# Varying a nanobody against a phosphatidylinositol kinase

The binder covers a patch of helices and loops on a phosphatidylinositol kinase from the FCB group. Leucine, proline and phenylalanine side chains give this surface a nonpolar character, with polar and charged residues alongside.

Target sequence, possibly one domain of the protein: MRQAEIYRNGTLAGVITQYPEKRYEFRYTDEWFQNNALPAISLTLPKTQQVYQSDHLFPFFFNMLSEGVNRQLQARQLRIDEKDYFGLLIATAGADTIGAVTVKPLV

Starting nanobody (VHH): QVQLQESGGGLVQPGSSLRLSCAASGFTLNDHLMAWVRQAPGKGPEWVSSILLKKDIKWYATSVKGRFSISRDNPSKTLYLQMNSLRPEDSAVYYCARFDADGYDDGGEYRGQGTQVTVSS

Numbering runs sequentially along each chain and follows no antibody scheme. All structures and binding outcomes here are computed predictions, not measurements.

At the start, the binder's framework residues Val37 and Trp47 rest on the target loop bearing Leu43 and Thr44. Its Leu33, Ser50, Leu52, Ile57 and Trp59 gather around target Pro59 and Phe62. Each variant is made from the best design so far, the parent sequence, and compared with it.

## 1. Positions 55 and 101

With phenylalanine in place of Lys55 and lysine in place of Ala101, the binder's predicted affinity rises. In CDR2, Lys55 sits near the like charge of target Arg71, whereas Phe55 lies against target Phe62. In CDR3, Ala101 only grazes target Asn63, while Lys101 forms a salt bridge with target Glu67. Better charge matching at either site may explain the gain, and both changes carry forward.

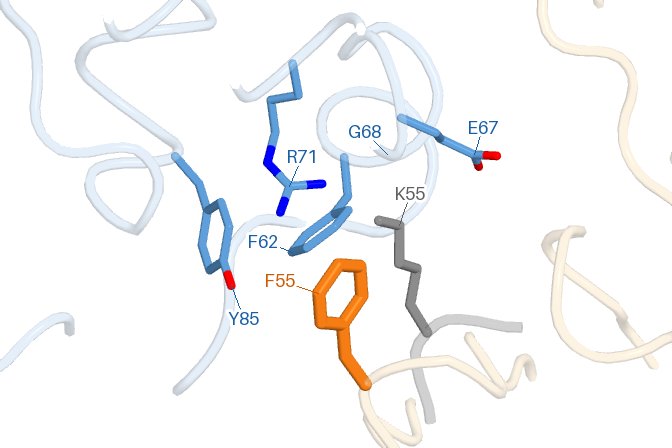
Phenylalanine (orange) in place of Lys55 (gray), with target residues including Phe62, Glu67 and Arg71 in blue. Here and below, any dashes link polar atoms that lie close in one sampled model; some don't hold up in repeat predictions, and the text doesn't count them.

## 2. Positions 50, 100 and 102

In predicted binding, the variant with methionine in place of Ser50, tyrosine in place of Asp100 and glutamate in place of Asp102 is severely impaired. In the parent sequence, Ser50 touches target Pro59, and Asp100 makes a backbone hydrogen bond to target Asn63. Larger side chains may crowd these sites, but the variant has no reliable pose to inspect.

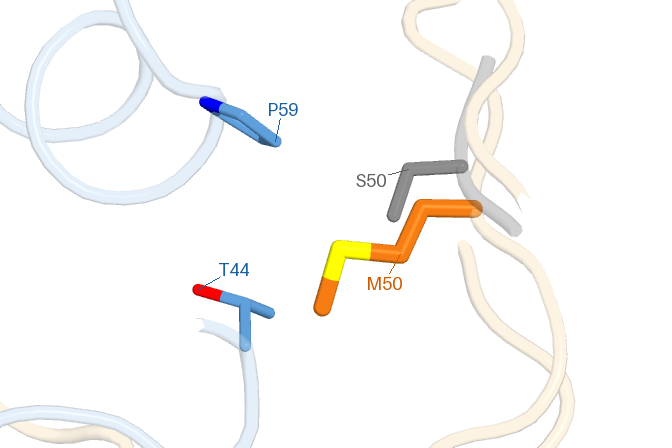
Methionine in place of Ser50, beside target Thr44 and Pro59.

## 3. Positions 52 and 59

Bearing tyrosine in place of Leu52 and histidine in place of Trp59, the binder is expected to bind far less strongly. Leu52 normally meets target Phe62, while Trp59 lies on target His56 and Pro59 and hydrogen-bonds to the Leu57 backbone. Histidine may be too small to do both jobs, though the binder's placement is uncertain and either CDR2 change could be responsible.

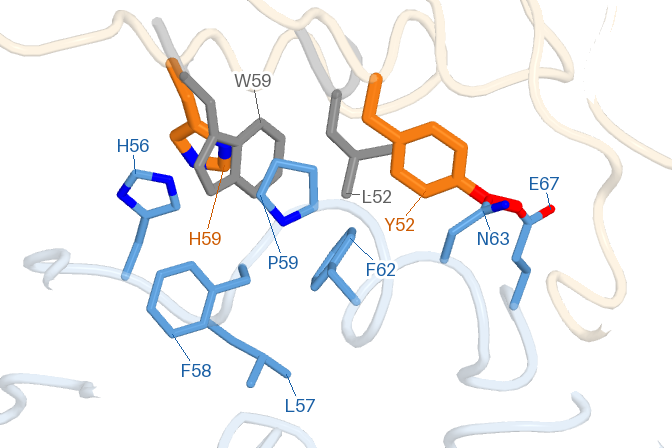
Tyrosine in place of Leu52 and histidine in place of Trp59, near target Leu57, Pro59 and Phe62.

## 4. Positions 50 and 99

Prediction for threonine in place of Ser50 with leucine in place of Phe99: roughly affinity-neutral. Thr50 keeps the contact with target Pro59. In CDR3, Leu99 gives up target Thr44 and just brushes target Asn63, suggesting that the aromatic ring is dispensable. The parent sequence stays.

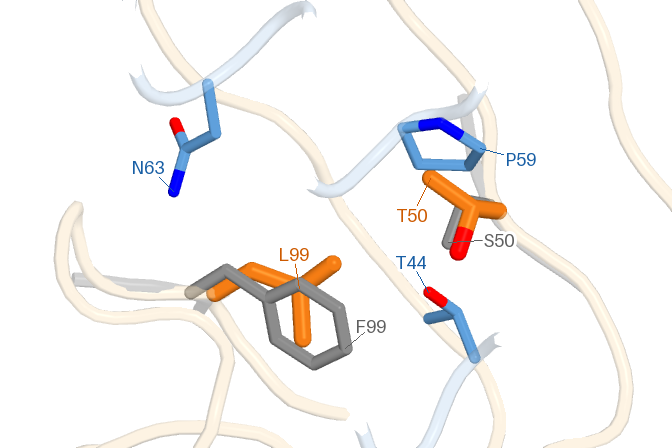
Threonine in place of Ser50 and leucine in place of Phe99, with target Thr44, Pro59 and Asn63.

## 5. Position 59

Consider isoleucine in place of Trp59, which greatly worsens modelled binding. No dependable complex emerges. Isoleucine is hydrophobic but lacks the broad indole ring and its hydrogen-bond donor, so the target surface around Leu57 and Pro59 seems to need more than a greasy side chain.

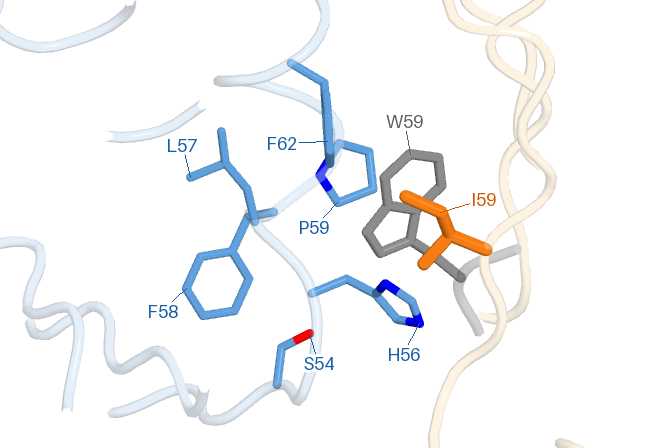
Isoleucine in place of Trp59, near target His56, Leu57 and Pro59.

## 6. Positions 52, 59 and 99

Applied together, glycine in place of Leu52, tyrosine in place of Trp59 and aspartate in place of Phe99 are predicted to be detrimental to binding. Gly52 loses target Phe62. Tyr59 still covers target His56 and Pro59 but misses the Leu57 backbone. In a shifted pose, Asp99 hydrogen-bonds to target Ser42 and the Leu43 backbone, apparently without making up for the losses.

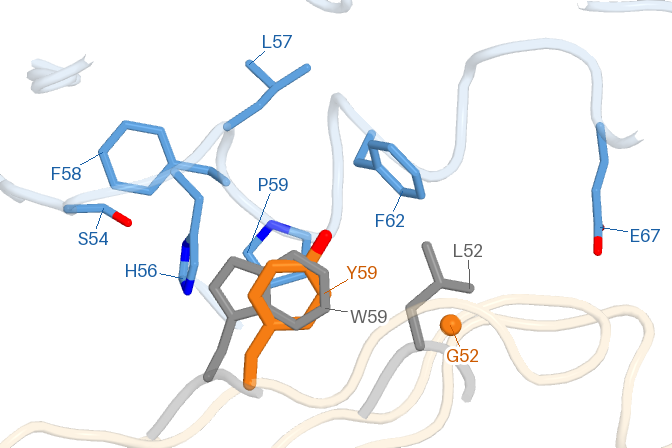
Glycine in place of Leu52 and tyrosine in place of Trp59, with target His56, Pro59 and Phe62.

## 7. Positions 31 and 99

The binder takes asparagine in place of both Asp31 and Phe99, and its computed affinity holds about steady. Position 31, in CDR1, hardly engages the target in either form. Asn99 trades packing against target Thr44 for a hydrogen bond to target Ser42, and gains and losses in the shifted pose seem to balance. Neither change is kept.

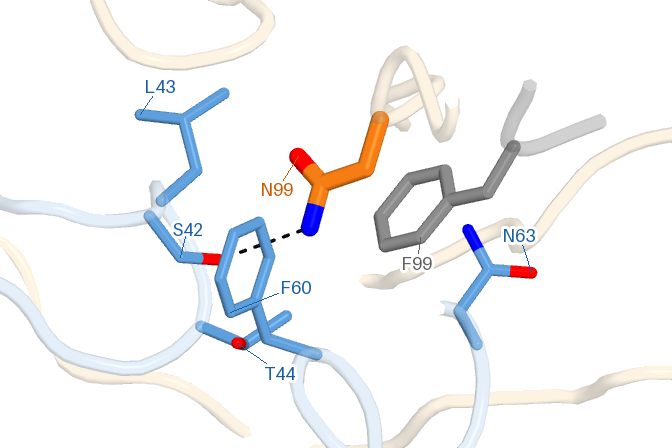
Asparagine in place of Phe99, beside target Ser42, Leu43 and Thr44.

## 8. Positions 50 and 57

Binding-wise, the variant with asparagine in place of Ser50 and tyrosine in place of Ile57 is predicted to be essentially unchanged. These CDR2 positions keep their respective target partners, Pro59 and His56. New hydrogen bonds from binder Trp59 and Lys101 bring no evident benefit, and the parent sequence stands.

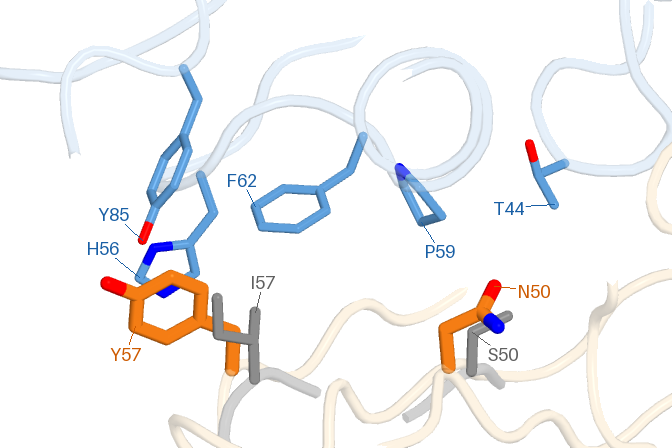
Asparagine in place of Ser50 and tyrosine in place of Ile57, near target His56, Pro59 and Phe62.

## 9. Position 99

Bearing isoleucine in place of Phe99, the binder is predicted to bind far more strongly. Where Phe99 rests on target Thr44, Ile99 meets both Thr44 and Leu43. The pose shifts, adding a backbone hydrogen bond from binder Pro45 to target Thr48 and a salt bridge from binder Lys54 to target Glu67. Leucine gives no such gain in variant 4, so isoleucine's branching near the backbone may suit this loop, although Thr50 clouds that comparison. Ile99 joins the parent sequence.

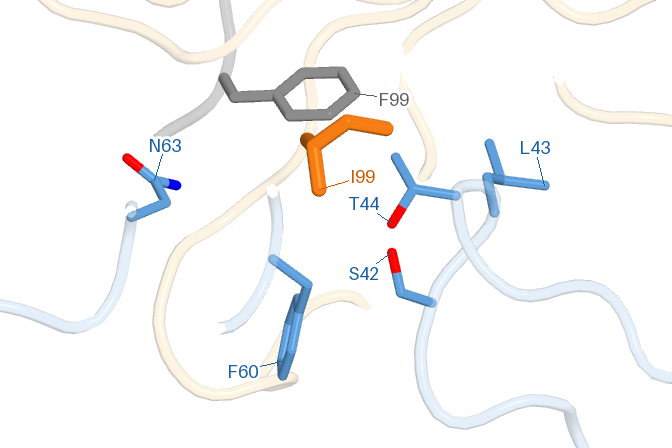
Isoleucine in place of Phe99, with target Leu43, Thr44 and Phe60.

## 10. Positions 33, 59 and 104

Prediction for threonine in place of Leu33, aspartate in place of Trp59 and tryptophan in place of Tyr104: strongly affinity-reducing. Thr33 hydrogen-bonds to target Asn63 but leaves Pro59. Asp59 touches target His56, giving up Pro59, Phe62 and the Leu57 backbone. Trp104 in CDR3 spreads along target Ala40 to Leu43, yet this apparently cannot replace the cover over target Pro59.

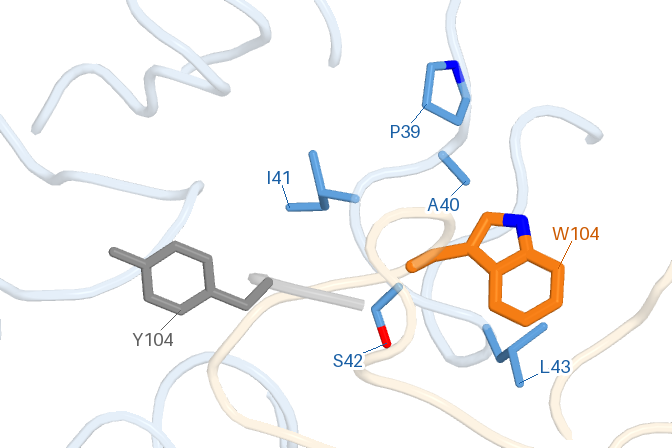
Tryptophan in place of Tyr104 near target Pro39 to Leu43, with the old binder overlaid on the new pose.

## 11. Positions 55, 102 and 106

Consider aspartate in place of Phe55, glutamate in place of Asp102 and tyrosine in place of Asp106, which together worsen predicted binding. Asp55 gains a salt bridge with target Arg71 and a hydrogen bond to target Tyr85, while Tyr106 reaches target Leu43. However, position 102 releases target Gly99 and Ala100, and binder Leu33 comes off target Pro59. The altered pose may cost more than the new bonds return.

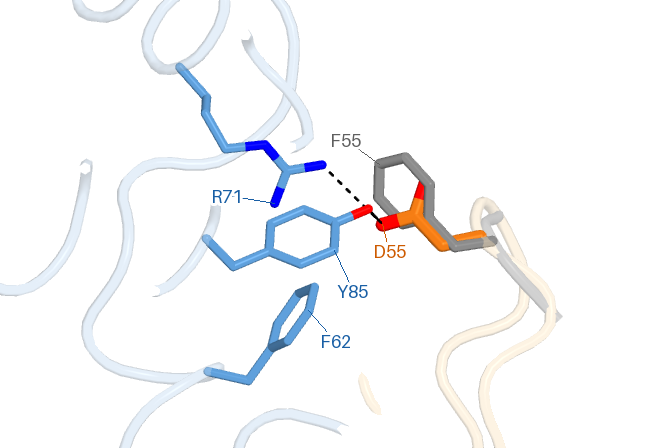
Aspartate in place of Phe55 near target Phe62, Arg71 and Tyr85, with the old binder overlaid on the new pose.

## 12. Position 102

Applied alone, glutamate in place of Asp102 is predicted to be about neutral for binding. Both residues lie against target Gly99 and bond backbone to backbone with target Ala100, an interaction that should depend little on side-chain length. This points to the other changes as the likelier trouble in variant 11. Asp102 stays.

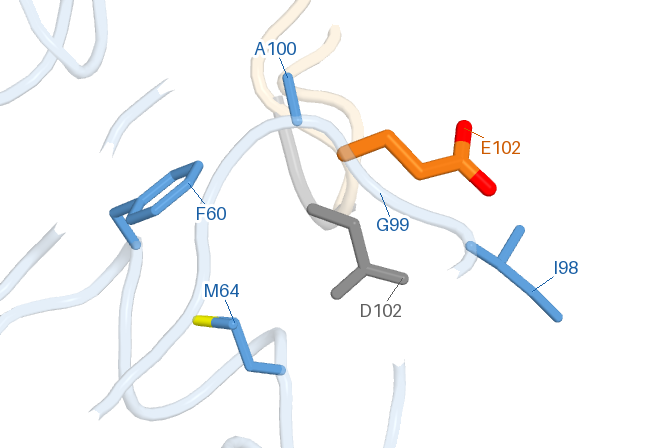
Glutamate in place of Asp102, beside target Ile98, Gly99 and Ala100.

## 13. Position 50

The binder now carries threonine in place of Ser50 alone, and its predicted affinity falls. Contact with target Pro59 persists, but binder Lys54 loses its salt bridge to target Glu67. The extra methyl group may nudge CDR2. Since threonine is tolerated alongside Leu99, and asparagine alongside Tyr57, the cost probably depends on context.

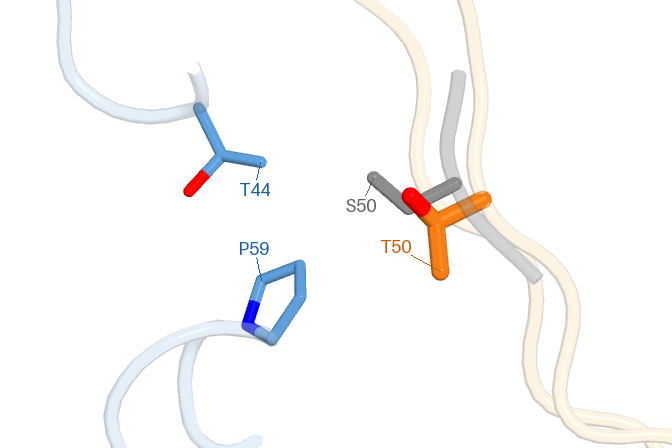
Threonine in place of Ser50, with target Thr44 and Pro59.

## 14. Positions 52 and 100

In modelled binding, the variant with tryptophan in place of Leu52 and glutamate in place of Asp100 is impaired. Trp52 keeps target Phe62 and adds target Asn63 and Glu67, while position 100 remains marginal to the interface. These contacts do not explain the decline.

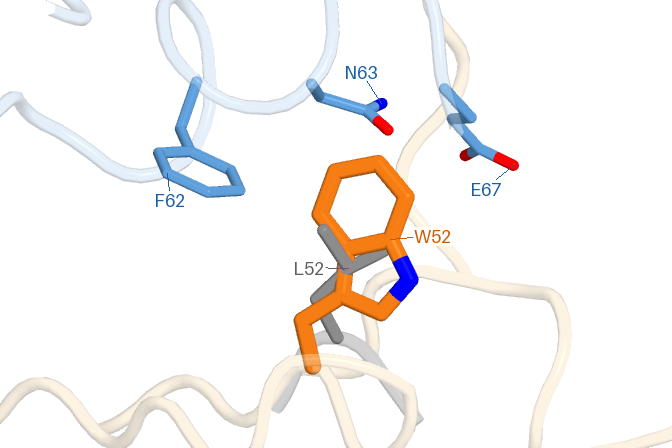
Tryptophan in place of Leu52, near target Phe62, Asn63 and Glu67.

## 15. Position 33

Bearing isoleucine in place of Leu33, the binder is expected to bind far less strongly. Both isomers reach from CDR1 to target Pro59 and Asn63, although the bridge from binder Lys54 to target Glu67 disappears. That hardly accounts for so large a drop, and leucine's exact shape may matter.

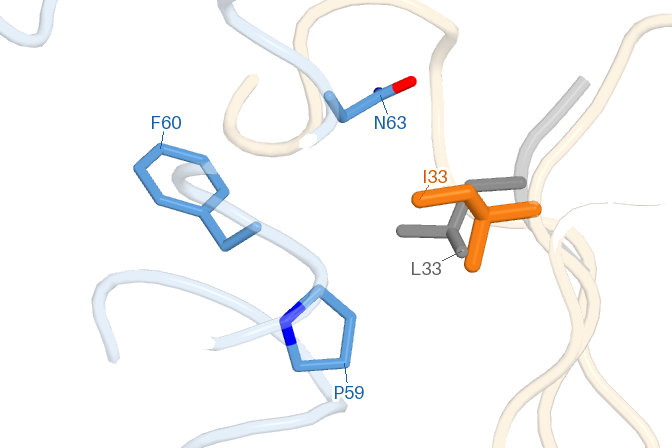
Isoleucine in place of Leu33, with target Pro59, Phe60 and Asn63.

## 16. Position 55

Prediction for valine in place of Phe55: roughly affinity-neutral. In this parent sequence Phe55 only skims target Glu67 and Arg71, and Val55 sits just as lightly on target Phe62. There seems little packing to lose in this pose. Phe55 is retained.

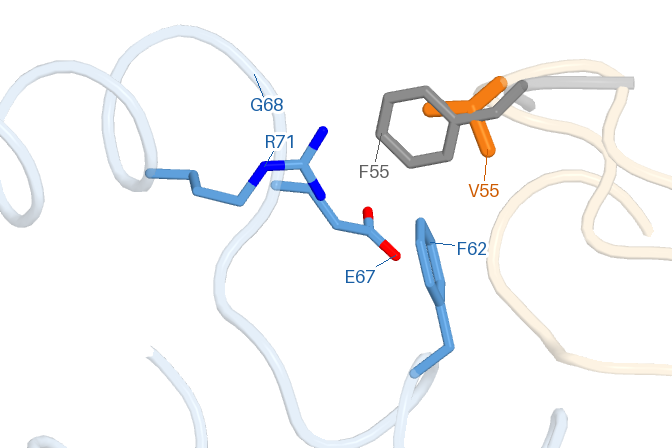
Valine in place of Phe55, near target Phe62, Glu67 and Arg71.

## 17. Positions 52, 104 and 107

Consider arginine in place of Leu52, glycine in place of Tyr104 and leucine in place of Gly107, which together improve predicted binding. Arg52 preserves the packing against target Phe62 and takes over the salt bridge to target Glu67 from binder Lys54. Gly104 drops a faint contact with target Ala100, and Leu107 grazes target Leu43. Arginine's long stem and charged tip offer a plausible explanation, but the pose shifts and no change is tested alone. All three carry forward.

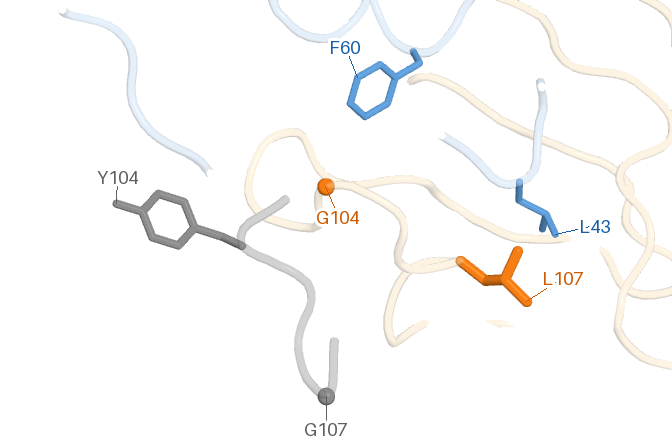
Glycine in place of Tyr104 and leucine in place of Gly107 near target Leu43 and Phe60, with the old binder overlaid on the new pose.

## 18. Position 59

Applied to this binder, valine in place of Trp59 is predicted to be highly detrimental to binding. Valine keeps target His56 and Pro59 but loses Phe58, Phe62 and the hydrogen bond to the Leu57 backbone. Binder Phe55 also slips off target Phe62 and Arg71, suggesting that the indole helps position its neighbours.

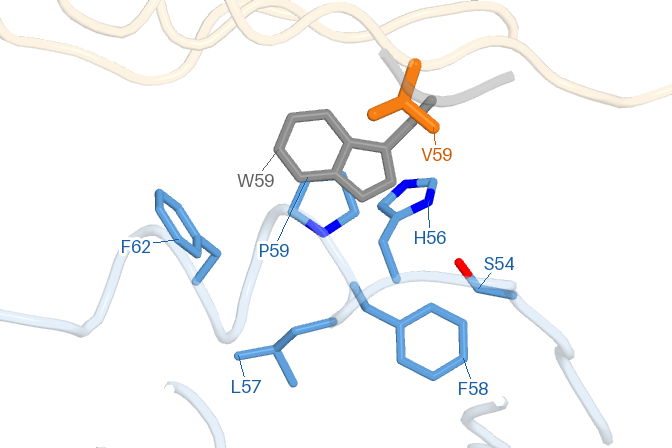
Valine in place of Trp59, with target His56 to Pro59 and Phe62.

## What this target wants

The best design is variant 17, predicted to bind far better than the start. It carries Arg52, Phe55, Ile99, Lys101, Gly104 and Leu107, and its interface is modelled with confidence.

Final sequence: QVQLQESGGGLVQPGSSLRLSCAASGFTLNDHLMAWVRQAPGKGPEWVSSIRLKFDIKWYATSVKGRFSISRDNPSKTLYLQMNSLRPEDSAVYYCARIDKDGGDDLGEYRGQGTQVTVSS

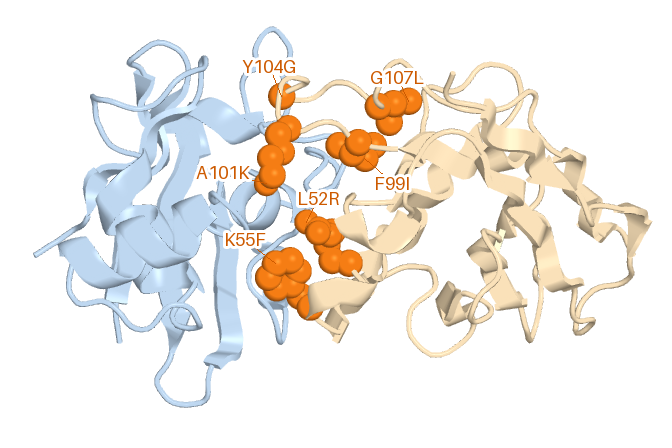
The final complex, with the target pale blue, the binder pale orange and side chains that differ from the start as orange spheres.

The predictions favor a nonpolar core over target Pro59 and Phe62. Binder position 59 calls for tryptophan, which combines broad packing with a hydrogen bond to the target backbone, and position 33 prefers leucine even to its isomer. Framework Val37 and Trp47 cover target Leu43. Isoleucine at binder position 99 brings a large gain by itself, perhaps through the pose, since it is not among the final design's main contacts.

Beside this core, the predictions favor positive side chains facing target Glu67, here Arg52 and Lys101, and a nonpolar residue at binder position 55 near target Arg71, though these gains all come from combined changes. Serine is the safest choice at binder position 50. The predictions argue against replacing Trp59 or Leu33, and against adding peripheral contacts at the expense of the packing over target Pro59.